The target was a BldC family transcriptional regulator from Actinomycetes.

Target sequence: MSARSHDNAAERLLTPAEVAVLFRVDPKTVTRWAQAGKLSSIRTLGGHRRFRESEVRSLLEGSSTSATPDNAQSAPDTHTQAV

Starting antibody Fv: VH: QVQLVQSGAEVKKPGSSVKVSCKASGYSFIIQEISWVRQAPGQGLEYLGIISVVVDDINYNEKFKGRVTITADKSTSTAYMELSSLRSEDTAVYYCARVSYEEPDDPEFNEVWGQGTMVTVSS VL: DVVMTQSPLSLPVTLGQPASISCRSSQSLLDSNGNTYLYWFQQRPGQSPRRLIYKASNRDSGVPDRFSGSGSGTDFTLKISRVEAEDVGVYYCMQDFDDDYTFGQGTKLEIK

Modelled complex:
Amino acid sequence: MSARSHDNAAERLLTPAEVAVLFRVDPKTVTRWAQAGKLSSIRTLGGHRRFRESEVRSLLEGSSTSATPDNAQSAPDTHTQAV
Amino acid sequence: QVQLVQSGAEVKKPGSSVKVSCKASGYSFIIQEISWVRQAPGQGLEYLGIISVVVDDINYNEKFKGRVTITADKSTSTAYMELSSLRSEDTAVYYCARVSYEEPDDPEFNEVWGQGTMVTVSS
Amino acid sequence: DVVMTQSPLSLPVTLGQPASISCRSSQSLLDSNGNTYLYWFQQRPGQSPRRLIYKASNRDSGVPDRFSGSGSGTDFTLKISRVEAEDVGVYYCMQDFDDDYTFGQGTKLEIK
Repeated sequence: MSARSHDNAAERLLTPAEVAVLFRVDPKTVTRWAQAGKLSSIRTLGGHRRFRESEVRSLLEGSSTSATPDNAQSAPDTHTQAV
Repeated sequence: QVQLVQSGAEVKKPGSSVKVSCKASGYSFIIQEISWVRQAPGQGLEYLGIISVVVDDINYNEKFKGRVTITADKSTSTAYMELSSLRSEDTAVYYCARVSYEEPDDPEFNEVWGQGTMVTVSS
Repeated sequence: DVVMTQSPLSLPVTLGQPASISCRSSQSLLDSNGNTYLYWFQQRPGQSPRRLIYKASNRDSGVPDRFSGSGSGTDFTLKISRVEAEDVGVYYCMQDFDDDYTFGQGTKLEIK
């Protein structure tokens, strides 16, 4: 779907380790998420998993404050303060 | 400071269920994994399961054969563990914890344990 | 299932002397990337557990440098170079390989 996929040859693909750093979990946890269908992955010719940075960043944005996207304002009901 | 605050002690009859809450404060709840561990009186630690809140991925210790259900409510920053079909051997202190695979570089993500919730199962 | 076996289960130590706790897993905890999924926890009387060592040998910050972890594969050791009164408690090894989390039985450290 993605009429917005903007072909950028520049869409980065992240390794499980790179994703793990962003979520502060172990790389095996990221692999488990992919196996469970909770995060989409692509395999390289060598069979290694890769993840689209856009999808990963979207999850991070939704997990940290959710608020901003609605342009509205509204605070995050809670507290995004933490992070 | 960052905290995990659990619900209070409970006394339950065999065959019933208990739901323990674990409210997080002071950090982003959604990014984290929350683990549940219990300890029967005078005994060692036993793992129950873990939830990866950001993707709602949940993994359970098979020993409990579907008796445990772990959930999270992002709007209240609260994780829950429910144990059903209680037996006397389920009497224990139940802990929630956030423990990462290695030491984080941001103090807000340091290891933290809840204070524990005593669940007593007796007739 | 991975079985974690600690020894000794009771460890009385004279204040100021070294202590050593052994933990053995029923299978290797080393993954193909070189990570060893072995952890050490301390539980002081009346308190929640606290992690001391992650991935076999890495000490968390705030943990005194008299604590050290070593070992590989299936055999692991936690050492305390000079036991202090605050070290009283129960020590657990734990494995986190393949999401099959299990603890050792615990080693109760006491000052004699």

All structures and binding effects described here, however plausible, were predicted rather than measured.

The first trial combined VH V55Q and D105K (numbered sequentially along each chain), and predicted affinity was far lower. VH Val55 had rested against target Trp33 and Lys38, while VH Asp105 had formed a salt bridge with target Arg24. The variant could not be placed reliably, but a polar amide beside the indole and a positive charge near the arginine were both plausible liabilities.

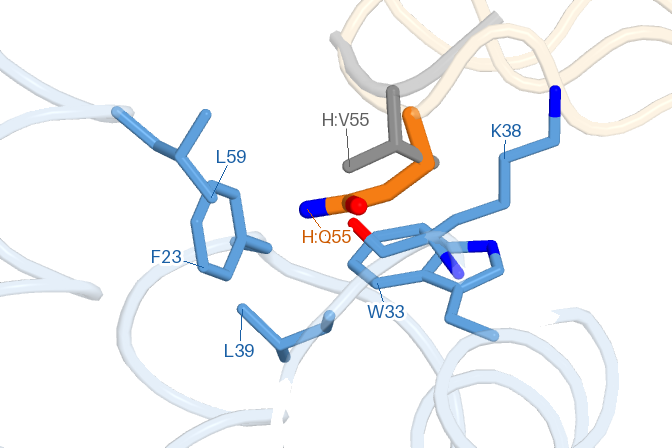
VH V55Q overlaid on the earlier pose, with the old side chain gray, the new one orange and target residues, including Trp33 and Lys38, blue. Here and below, any dashes link polar atoms that lie close in one sampled model; only those that persist from model to model count as bonds in the text.

VH V55E with Y101D was also strongly disfavored by the calculation. VH Tyr101 had lain against target Val25 and Asp26. No dependable structure emerged, though carboxylates would be costly to bury at either site, and one might have repelled target Asp26.

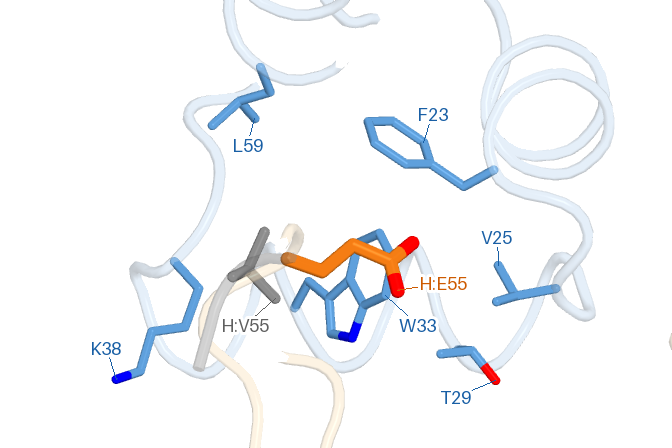
VH V55E overlaid on the earlier pose, near target Trp33 and Lys38.

Pairing VH Y101V with F109D left predicted affinity about the same, and neither was kept. VH Val101 touched target Arg24 and Val25, and VH Asp109 added a salt bridge to that arginine, where phenylalanine had offered only packing. The binder shifted, however, and VL Tyr37 lost its hydrogen bond and packing with target Asp26, perhaps cancelling the gain.

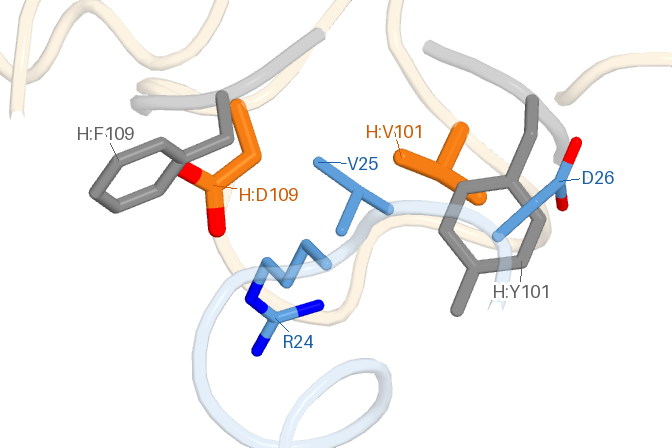
VH Y101V and F109D by target Arg24, Val25 and Asp26, with the old binder overlaid on the new pose.

VH P107E with VL F97M gave a better predicted binder, which became the best design so far. Neither position, each in its chain's third hypervariable loop, held a steady target contact before or after. The pose shifted, but the contacts did not explain the gain.

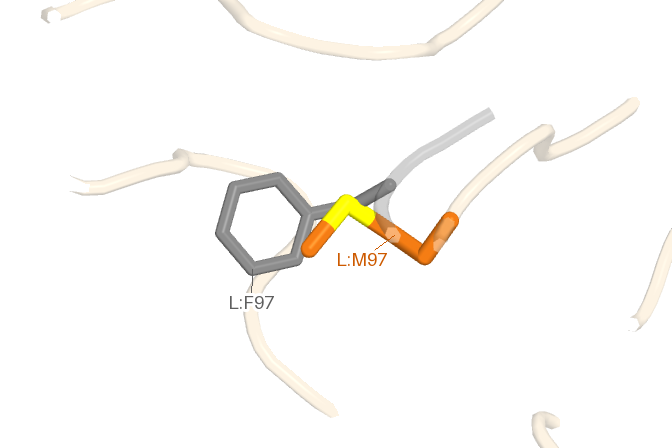
VL F97M, with no target residue close enough to draw.

Two tryptophans, VH V55W and VL D99W, were expected to hurt severely. The VL substitution removed a carboxylate that had paired with target Arg32, and the VH substitution may have crowded target Trp33 and Lys38. The binding geometry was too uncertain to confirm this.

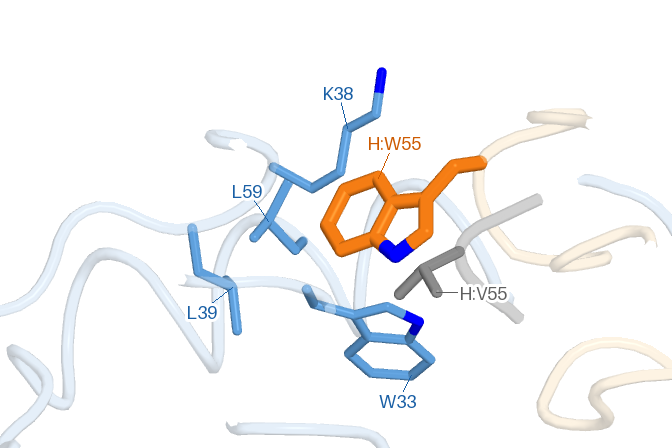
VH V55W beside target Trp33, Lys38 and Leu59.

With VH S52T and V55F, the modelled interface deteriorated sharply. Both original residues had touched target Trp33, the serine also through a hydrogen bond. Threonine retained a hydroxyl, so added bulk around the indole was a possible cause, although no trustworthy pose was found.

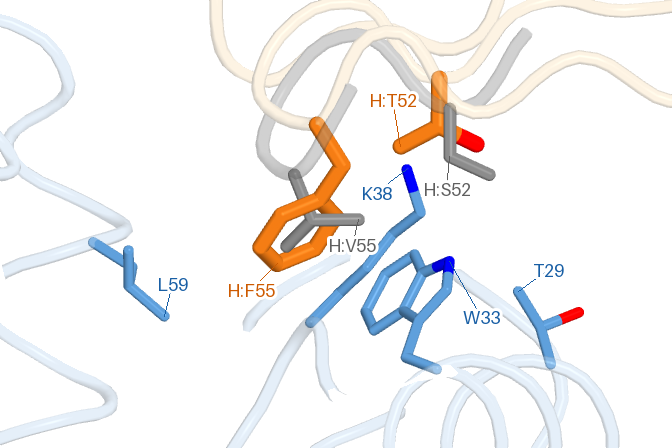
VH S52T and V55F near target Thr29, Trp33 and Lys38.

The next trial, VH E33Y with VL Y37H, produced a far poorer predicted binder. VH Glu33 had sat against target Val25, while VL Tyr37 had hydrogen-bonded to target Asp26 and leaned on target Lys28. The new contacts were unresolved; tyrosine may have been too large for the first site, or histidine too short for the second.

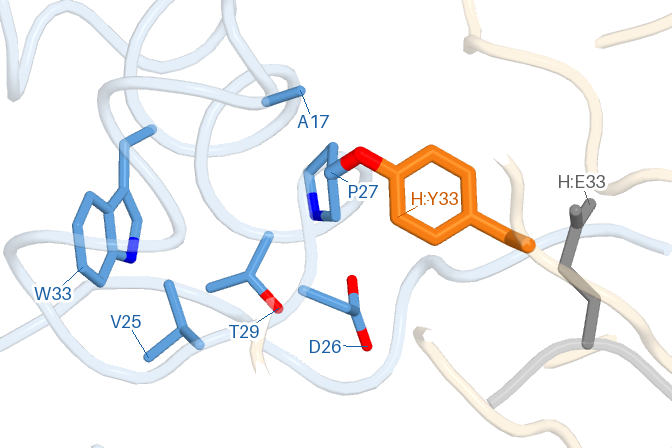
VH E33Y near target Val25, Thr29 and Trp33.

Predicted affinity was much lower for VH V55Y with VL Y37E. This pair, which had no settled pose, put a large ring in place of the compact valine and an acid in place of target Asp26's hydrogen-bond partner. Crowding or charge repulsion could have contributed.

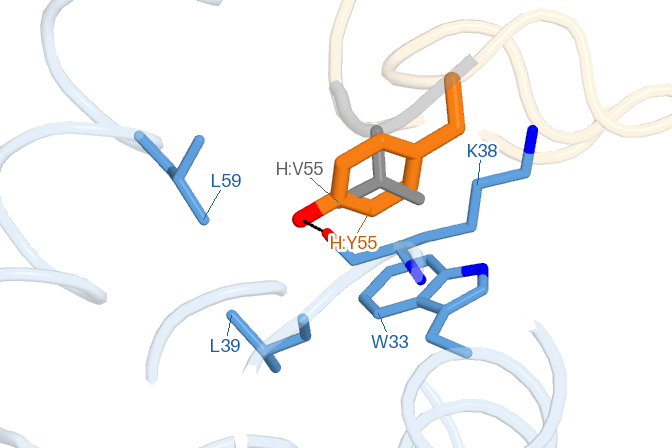
VH V55Y beside target Trp33, Lys38 and Leu59.

The calculation also heavily disfavored VH V55Y alongside D57E. Both original side chains had nestled against target Trp33 and Lys38. Glutamate preserved the charge, so excess size at one or both positions seemed a likelier cause, though there was no reliable structure to check.

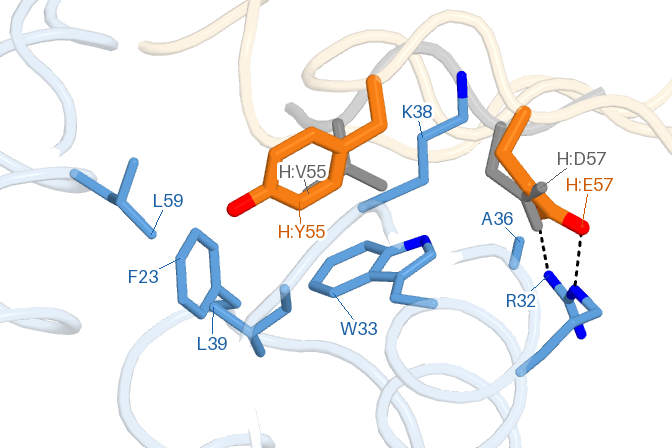
VH V55Y and D57E near target Arg32, Trp33 and Lys38.

VH F109Y and VL D31Y improved the modelled interface and were carried forward. VH Tyr109 kept the ring contact with target Arg24, and VL Tyr31 reached target Lys28, where the aspartate had lacked a steady partner. VH Ser52 also gained a hydrogen bond to target Arg32. Aromatic faces suit long, positively charged side chains, but neither substitution could be credited alone.

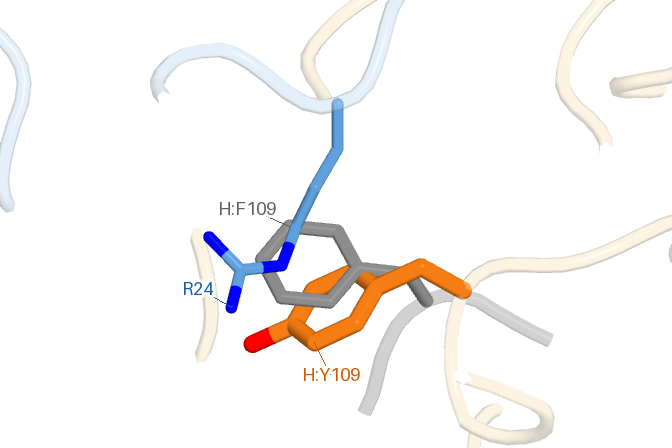
VH F109Y beside target Arg24.

Another two tyrosines, VH N59Y and VL M97Y, made a poorer predicted binder. VH position 59 lost a glancing contact with target Arg32, and VL position 97 still only grazed target Lys28. Such small changes left the decline unexplained.

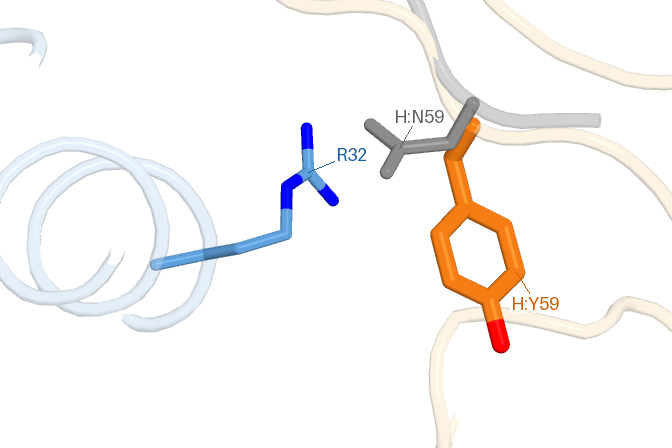
VH N59Y near target Arg32.

VH I30L with Q32G was favored by the calculation and became the best design so far. VH Leu30 traded contact with target Ser63 for light touches on target Phe23, Leu59 and Leu60. Where glutamine had only brushed the surface, VH Gly32 formed a backbone-to-backbone hydrogen bond with target Phe23. VH Ile31 also reached target Arg24, and VH Glu33 hydrogen-bonded to target Thr29, suggesting that the whole loop had seated more closely.

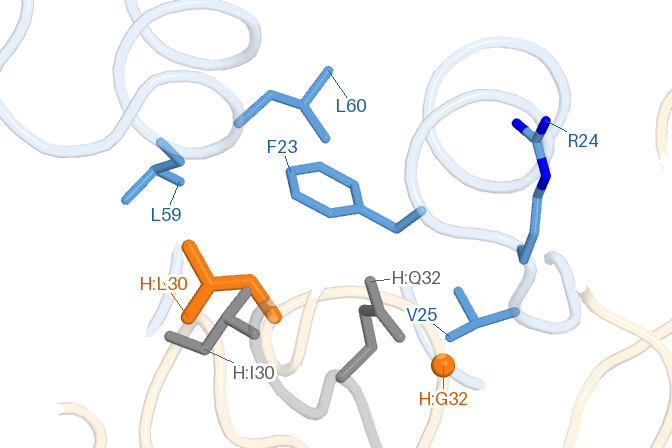
VH I30L and Q32G near target Phe23, Leu59 and Leu60, with the old binder overlaid on the new pose.

For VH V55W with Y101K, predicted affinity was far lower. The tryptophan added contact with target Leu59, but the binder moved, and VH Asp56 lost its backbone hydrogen bond to target Lys38. VH Lys101 gave up the tyrosine's backbone bond to target Arg24 and its packing against target Val25, and brought a like charge near target Lys28. These costs apparently outweighed any added contact.

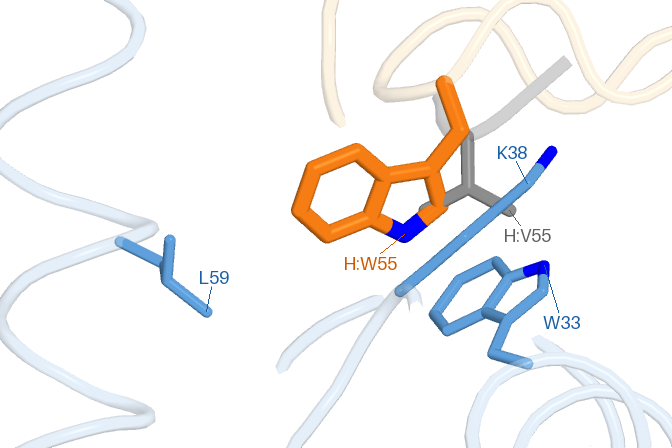
VH V55W against target Trp33, Lys38 and Leu59.

VH L30T with Y101W made little predicted difference and was not retained. VH Thr30 regained contact with target Ser63, whereas VH Trp101 merely skimmed target Asp26. Either the changes offset each other or neither side chain was decisive.

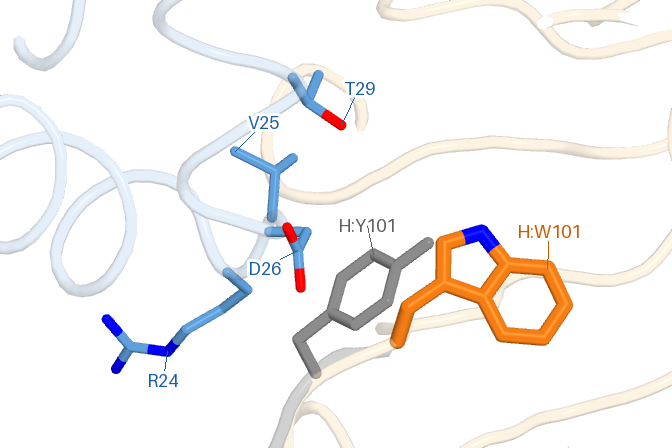
VH Y101W near target Arg24, Val25 and Asp26.

After VH D57P and D106W, the modelled interface deteriorated greatly. VH Trp106 gained packing against target Val21 and Arg24, but VH Pro57 lost the salt bridge to target Arg32 and the contact with target Lys38. In the shifted pose, VH Ser52 and Glu33 both lost their hydrogen bonds to the target, possibly because proline had distorted its loop.

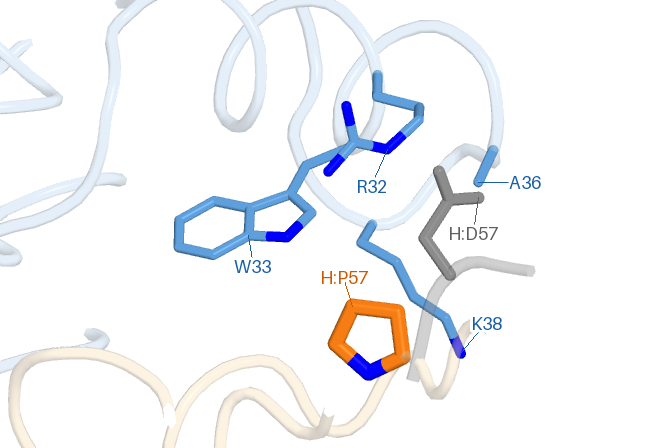
VH D57P near target Arg32, Trp33 and Lys38.

VH S52L with V54I was expected to hurt badly. Leucine touched target Val25 and Trp33 but could not replace the serine's hydrogen bonds to target Arg32 and Trp33. VH Ile54 left target Trp33 and Leu59 for Leu60 and Ser63, and VH Glu33 lost its polar contacts. The extra hydrophobic bulk seemed to have pushed the binder out of register.

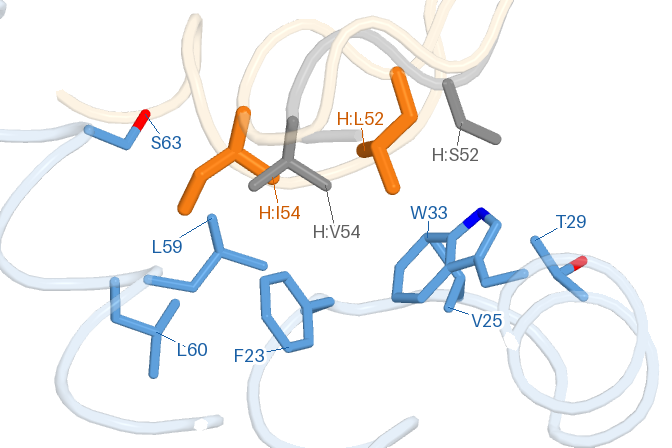
VH S52L and V54I among target Phe23, Val25, Trp33 and Leu60.

The calculation was essentially indifferent to VH G32R with E103F, so the best design so far stood. VH Arg32 preserved the backbone bond to target Phe23, showing that this bond did not require glycine. Its new packing against target Arg24 may have been offset by their like charges. VH position 103 remained at the fringe of target Val21.

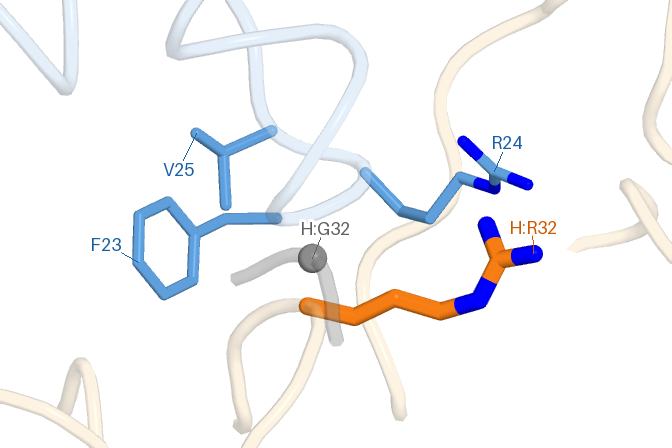
VH G32R beside target Phe23, Arg24 and Val25.

VH D57W with VL Y31E left predicted affinity roughly unchanged and was not adopted. VH Trp57 lay against target Arg32, Trp33 and Lys38, while VL Glu31 lost touch with target Lys28. The pose shifted, and target Arg32 lost its polar links to VH positions 33, 52 and 57. The broad indole surface may have compensated.

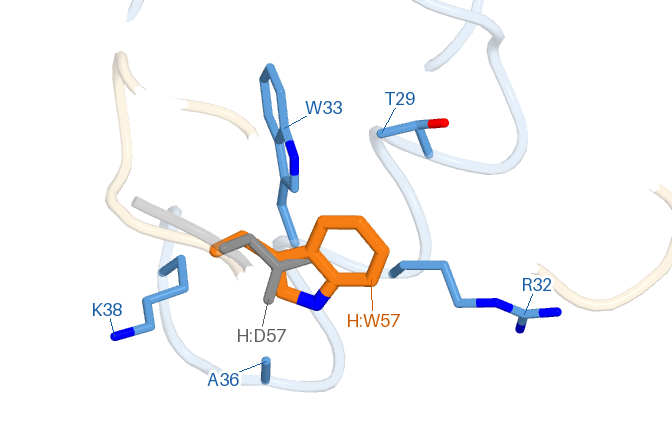
VH D57W against target Arg32, Trp33 and Lys38.

The best design overall carried VH I30L, Q32G, P107E and F109Y with VL D31Y and F97M. It was a far better predicted binder than the starting Fv, and its interface was modelled with moderate confidence.

Final sequence: VH: QVQLVQSGAEVKKPGSSVKVSCKASGYSFLIGEISWVRQAPGQGLEYLGIISVVVDDINYNEKFKGRVTITADKSTSTAYMELSSLRSEDTAVYYCARVSYEEPDDEEYNEVWGQGTMVTVSS VL: DVVMTQSPLSLPVTLGQPASISCRSSQSLLYSNGNTYLYWFQQRPGQSPRRLIYKASNRDSGVPDRFSGSGSGTDFTLKISRVEAEDVGVYYCMQDMDDDYTFGQGTKLEIK

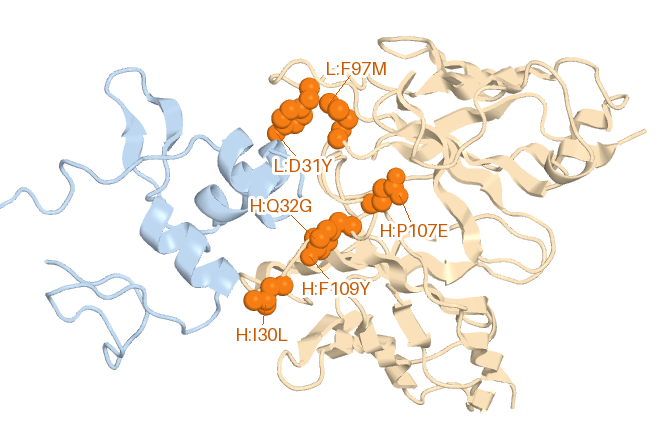
The final complex, with the target pale blue, the binder pale orange and substituted side chains as orange spheres.

The predictions favored compact residues around target Phe23, Trp33 and Lys38: a hydrogen-bonding serine at VH 52 and valines at VH 54 and 55. They favored complementary charges nearby, with VH Glu33, VH Asp57 and VL Asp99 at target Arg32, VL Asp96 at target Lys28, and VL Lys55 at target Asp26. Tyrosines at VH 101 and 109 and VL 31 and 37 covered the target from Arg24 to Lys28, while the backbone of VH 32 bonded to target Phe23.

The changes to avoid were larger or polar replacements for VH Val55, added bulk at VH 52, proline at VH 57, replacement of VL Tyr37, and charge at VH 101. Because the substitutions came in pairs, each of these warnings remained an inference, best supported at VH 55, where every variant was a far poorer predicted binder.